# Side-chain replacements in a minibinder against a Streptomycetaceae STAS domain

The site on this STAS domain-containing protein from Streptomycetaceae posed a mixed chemical problem. Leucines and valines lay among threonines, backbone polar groups and charged side chains, so a binder had to cover nonpolar surface without stranding polar atoms away from water.

Target sequence: MKAETVRAGDALVCSFTGDMVLDSEPVAARALDAALVRRPALLAVDLAGVELFTCTGLNLLLAARRRALDIGIPLVLVAPSGRTLRVLELTGTAALFPVHPTVEDALRHRPLPAPRPDGG

Starting minibinder, 90 residues: SKKKKYTEKEIEKLAKEAEKGDPEAVKKYVKAVAESDSKDNPLMAIIVHVKLVEEGEKAHAKDGLKYVDSANIPEEKREKYKKKIEKYLN

Computed backbone of the complex, before any changes:
Amino acid sequence: MKAETVRAGDALVCSFTGDMVLDSEPVAARALDAALVRRPALLAVDLAGVELFTCTGLNLLLAARRRALDIGIPLVLVAPSGRTLRVLELTGTAALFPVHPTVEDALRHRPLPAPRPDGG
Amino acid sequence: SKKKKYTEKEIEKLAKEAEKGDPEAVKKYVKAVAESDSKDNPLMAIIVHVKLVEEGEKAHAKDGLKYVDSANIPEEKREKYKKKIEKYLN
């Protein structure tokens, strides 16, 4: 597995290539955590290069989502494969993630900062 | 912040239903884990691996076995799930 993070304006795009499985979990977890620590206005997780996506990948995405919600960062998925979408569908988690077909689409249609439920 | 409404006992009960393999029980269990502390629930990951393999996604079997071998779960469950997943390695 290869992870690459690039800045696009005030957003970060984390792109993954290869299998998102137990053996690659440390690489993917570190990349997602490092991106969230930078507190971008948007974190786009680009899954276009991800082939095998198991429940290890689901756990990684759920953990990143929870962290992003806790610190107020919108997190979206880009170009998940049919295999990845199948995992999300079978587990009932597909509705938890905004999905975009491309990075450009995600950046163009990024959610505006919405009022948070706890208003703080 | 708003807390989850699931106790450990409630999650355990959902896990037992999900282990039976019913698709709606699996979804309910995964949602409960996602709303509480989902990152480090090895049993949820194993149940989903078994579900995916049984639905014909045999490519998940190898990763599922590695996960079962390394997961912090009772040894009785490890043996049970290892046998379930091994059927699909061929």

All structures and outcomes here reflect a computed picture of the interface, and none was measured in a laboratory. Each step was made on the best design so far, called the baseline, and compared with it.

## 1. S38->Q and D63->W

Binder S38, in a loop, had no lasting target contact. D63, in helix 4, lay against target V21 and T54 and hydrogen-bonded to T54, T56 and the L22 backbone. The pair left predicted binding about level and was not kept. Q38 found no partner, while W63 gave up the hydrogen bonds but spread across target V21, L22, D23 and T54, which may have compensated.

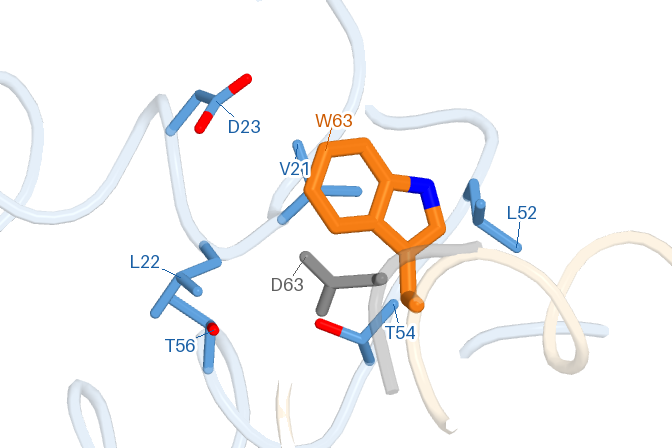
D63->W near target V21, L22, D23 and T54, with the old side chain gray, the new one orange and target residues blue. The close-ups each come from a single predicted structure, whose polar contacts are dashed; some don't hold up in repeat predictions, and the text doesn't count them.

## 2. H49->Y and Y67->E

Binder H49, in helix 3, rested on target T54 and C55, and Y67, in helix 4, on target L22. In silico the variant matched the baseline, which stayed. Y49 added hydrogen bonds to target T54 and T56, whereas E67 only grazed L22. A gain and a loss may have cancelled.

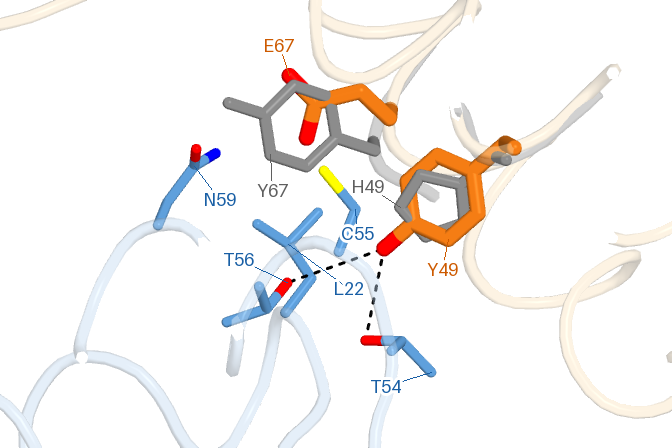
H49->Y and Y67->E near target L22, T54, C55 and T56.

## 3. S36->T and H60->Q

Binder S36, in helix 2, brushed target R66, and H60, in helix 4, sat against target T54. Predicted binding hardly moved, and neither replacement was retained. T36 remained marginal. Q60 hydrogen-bonded to the backbone of target F53 and C55, but binder H49 lost contact with T54, suggesting a trade of interactions.

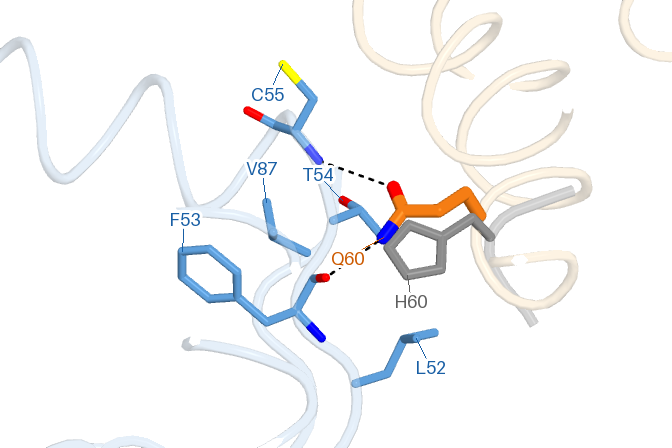
H60->Q near target F53, T54 and C55.

## 4. S36->E

Binder S36, at the fringe of target R66, was next replaced alone. The computed result was a tie, leaving the baseline in place. Although glutamate can pair with arginine, E36 made no persistent target contact.

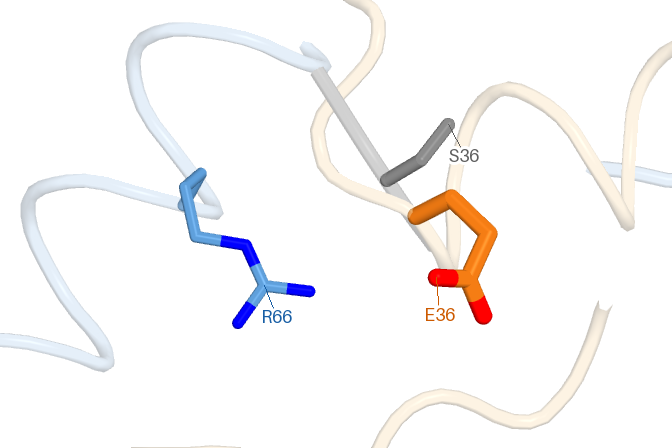
S36->E with target R66.

## 5. D40->H

Binder D40, in helix 3, had no regular partner on the target. Its replacement was predicted to be neutral and was set aside. H40 found no partner either, and the loss of contact between binder H49 and target T54 carried no evident cost.

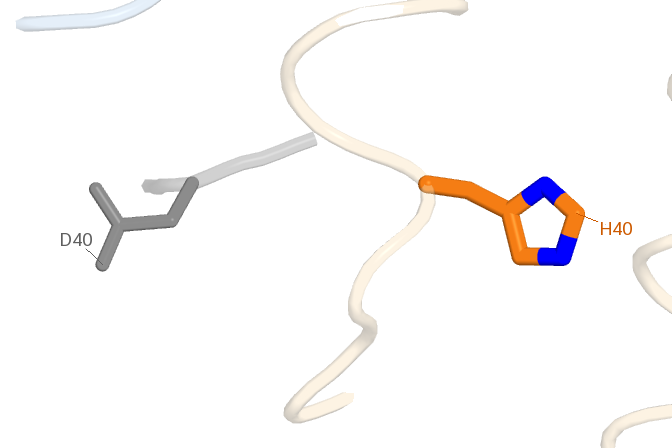
D40->H, with the old binder overlaid on the new pose and no target residue near enough to draw.

## 6. K31->L

Binder K31, in helix 2, made no sustained contact with the target. Leucine was predicted to improve binding and entered the baseline. L31 settled against target G92, T93 and L96. This uncharged patch probably suited an aliphatic side chain better than lysine, whose charge is costly to remove from water.

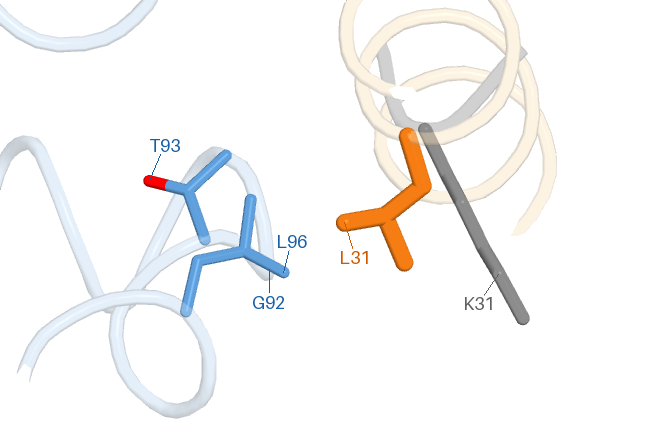
K31->L near target G92, T93 and L96.

## 7. L31->H and D63->L

Binder L31 covered target G92, T93 and L96, while D63 held its hydrogen bonds to target T54, T56 and the L22 backbone. The variant underperformed by a wide margin in silico and was dropped. H31 had no stable contact, L63 reached only target V21, and binder K66 no longer lay against target D23. Losing nonpolar cover and hydrogen bonds together plausibly explained the decline, but their shares could not be separated.

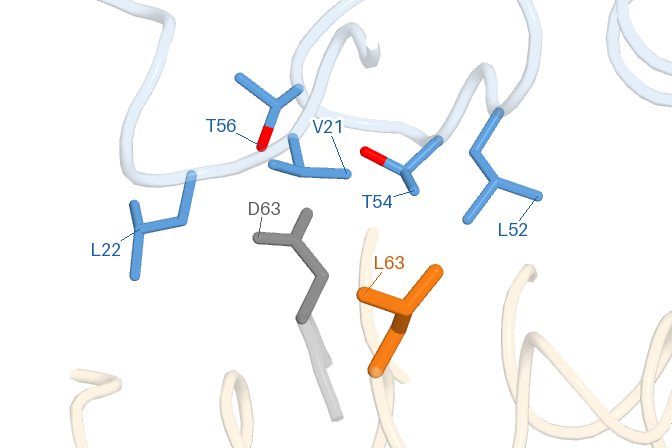
D63->L near target V21, L22, T54 and T56.

## 8. K27->D

Binder K27, in helix 2, stretched along target L90, T91 and G92. Aspartate was predicted to impair binding severely, so lysine stayed. D27 touched only T91. Contacts from binder L31 to target T93 and binder K66 to target D23 were lost, though binder K51 gained a hydrogen bond to the target L90 backbone. Aspartate was probably too short to cover this surface, and its charge may have been unwelcome near the carbonyls at the end of a target helix.

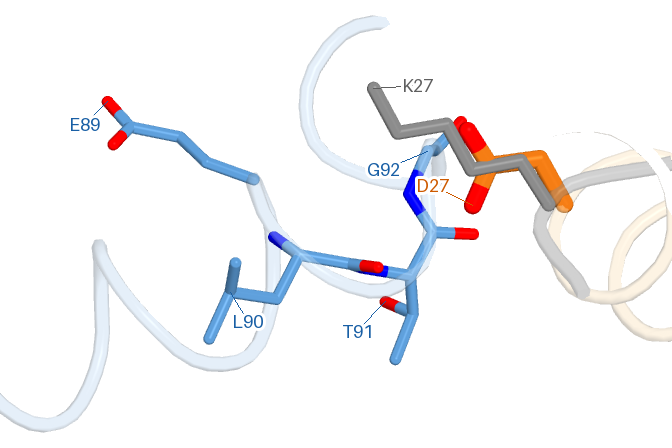
K27->D near target E89, L90, T91 and G92.

## 9. D63->F

Binder D63, the hydrogen-bond partner of target T54, T56 and the L22 backbone, was now replaced alone. The design underperformed in silico and was not adopted. F63 leaned on target V21 and L52 without those bonds, and binder K66 lost its packing against target D23. The polar network therefore appeared valuable. Tryptophan had been tolerated in step 1, perhaps because it still covered T54 and reached L22 and D23, although that variant also differed elsewhere.

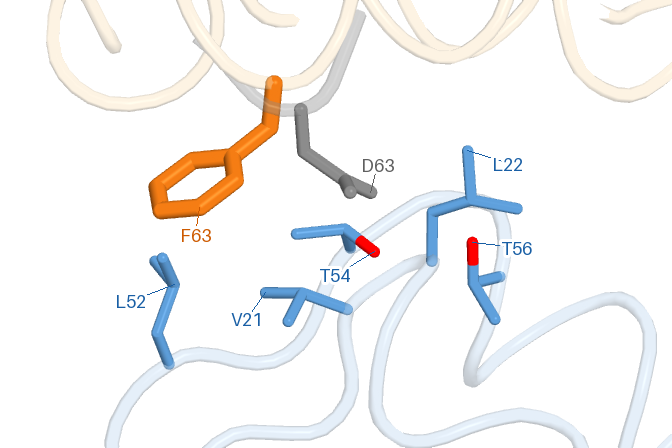
D63->F near target V21, L52, T54 and T56.

## 10. E55->N

Binder E55, in helix 3, formed a salt bridge with target R86 and touched L90. No real change in binding was predicted, and the baseline stood. N55 merely skimmed R86, suggesting that the salt bridge contributed little, as is common when water competes for an ion pair.

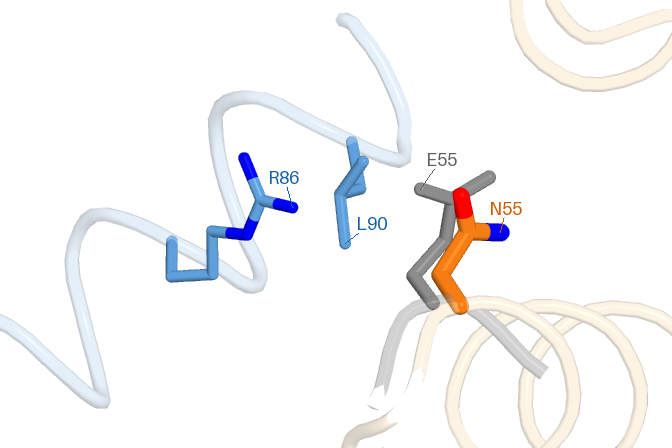
E55->N near target R86 and L90.

## 11. L31->V and S70->K

Binder L31 sat on target G92, T93 and L96, and S70, in helix 4, grazed target L22. Together the replacements outperformed the baseline in silico, and both were carried forward. Yet V31 only brushed target T91 and G92, K70 stayed at the margin of L22, and binder K66 lost packing against target D23. These contacts did not explain the gain, and neither replacement could be credited alone.

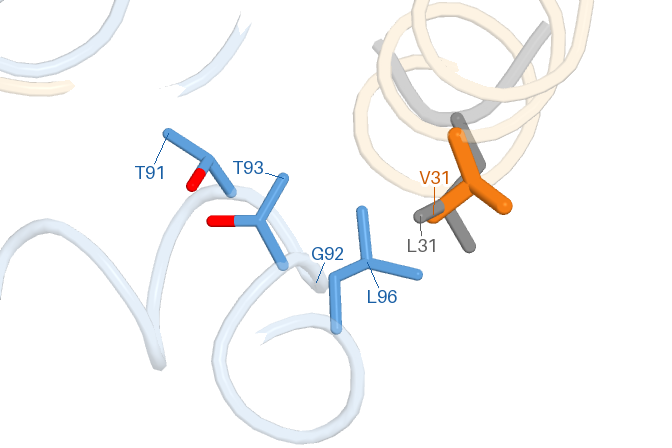
L31->V near target T91, G92, T93 and L96.

## 12. E57->Y

Binder E57, in a loop, made a salt bridge with target R86. Tyrosine performed on a par with it in silico and was not kept. Y57 hydrogen-bonded to R86 and lay against R86 and L90, while binder A45 met target C55. The new interactions may simply have substituted for the ion pair.

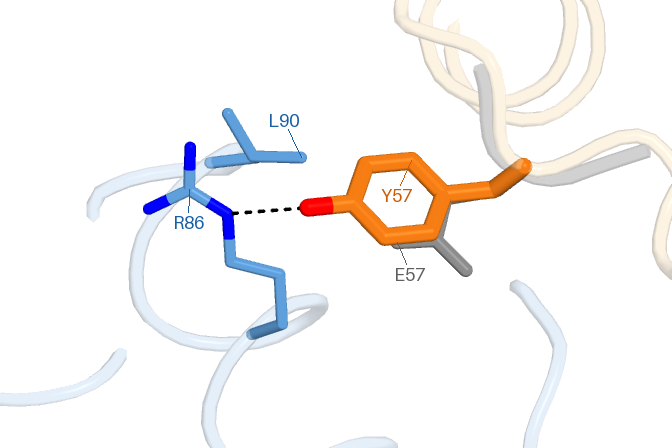
E57->Y near target R86 and L90.

## 13. V31->R

Binder V31 lightly touched target T91 and G92. Arginine was predicted to impair binding, and valine remained. R31 reached target G92 and L96 and binder Y67 gained a hydrogen bond to target N59, while binder E55 left target L90. As with the original lysine, a positive charge probably suited this patch poorly.

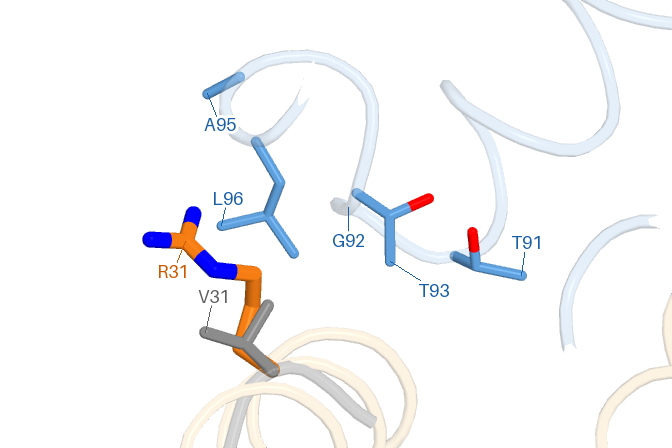
V31->R near target T91, G92 and L96.

## 14. V31->R and S36->Q

Both binder residues were peripheral, V31 beside target T91 and G92, and S36 beside target R66. This combination underperformed in silico and was discarded. R31 again met G92 and L96, now with a hydrogen bond to the G92 backbone. Q36 had no lasting contact, and binder E35 lost a salt bridge to target R65. Given step 13 and the earlier tolerance at position 36, arginine was the likelier cause.

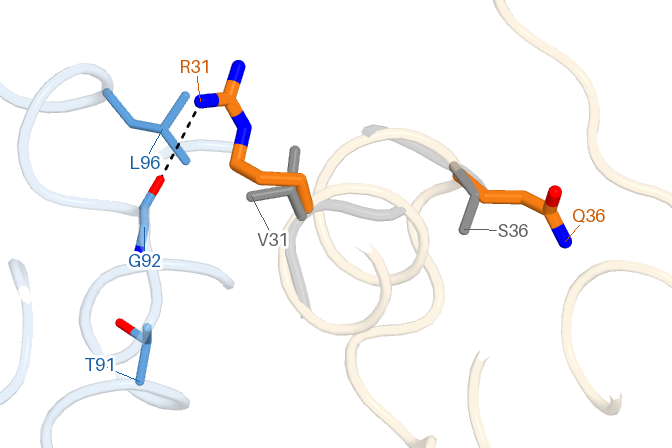
V31->R and S36->Q with target T91, G92 and L96.

## 15. A34->W

Binder A34, in helix 2, touched only target L62. The replacement was predicted to improve binding and joined the baseline. W34 lay across target N59, L62 and A63 and hydrogen-bonded to N59, while its backbone bonded to R66. Binder N41 also bonded to N59, and binder A45 and H49 gained contact with target C55 and T54, respectively. The indole, a broad ring with a hydrogen-bond donor, probably filled space that alanine had left open. This apparently outweighed the lost contacts of binder E35 with target R65 and binder E55 with target L90.

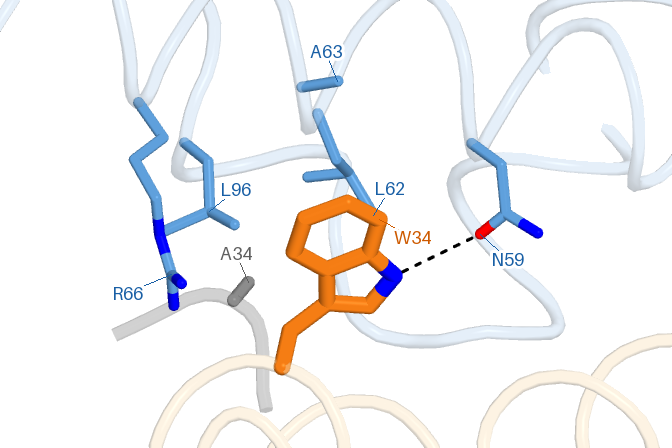
A34->W near target N59, L62, A63 and R66.

## 16. K27->G and A59->S

Binder K27 ran along target L90, T91 and G92, and A59, in helix 4, rested on target L52. In silico the pair underperformed heavily, and the baseline was retained. G27 made only a backbone hydrogen bond with T91, and S59 scarcely reached target L52 and R83. Binder V30 shifted from target T91 to T93, binder P23 and V26 met target L90 and T91, and binder W34 and N41 lost their hydrogen bonds to target N59. As in step 8, removing the long lysine may have unseated helix 2, though A59->S could have contributed.

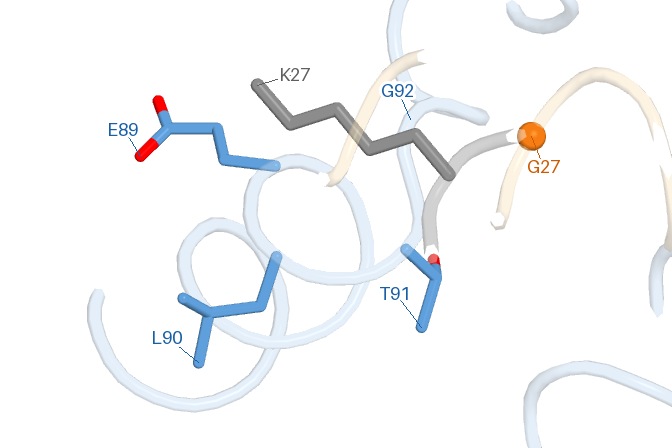
K27->G near target E89, L90, T91 and G92.

## The resulting design

The best design was that of step 15, carrying K31->V, A34->W and S70->K relative to the start. It far outperformed the start in silico, and its interface was predicted with confidence.

Final sequence: SKKKKYTEKEIEKLAKEAEKGDPEAVKKYVVAVWESDSKDNPLMAIIVHVKLVEEGEKAHAKDGLKYVDKANIPEEKREKYKKKIEKYLN

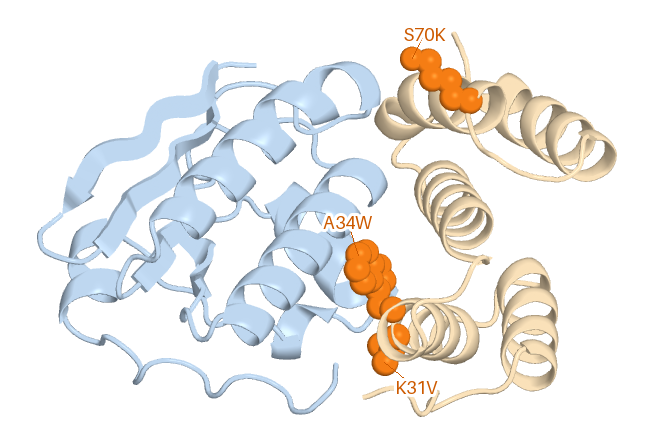
The whole final complex, with the target pale blue, the binder pale orange and side chains that differ from the start as orange spheres.

## What this target wanted from a binder

On binder helix 2, the predictions favored a long side chain, lysine, at position 27 along target L90 to G92, and tryptophan at 34 against target N59, L62 and A63. At 31 they preferred an uncharged aliphatic residue, either leucine or valine, the latter introduced together with K70. On helix 4 they favored aspartate at 63, bonded to target T54, T56 and the L22 backbone. Between these helices, binder M44, A45, V48 and L52 supplied nonpolar cover for target C55, V87, L90 and T91, although these positions were never varied.

The predictions argued against aspartate, and probably glycine, at binder position 27, positive charge at 31, and phenylalanine, and probably leucine, at 63. The replacements tried at binder positions 36, 38, 40, 49, 55, 57, 60 and 67 made little net difference, even when they added hydrogen bonds, so an extra contact alone was a poor guide to predicted binding.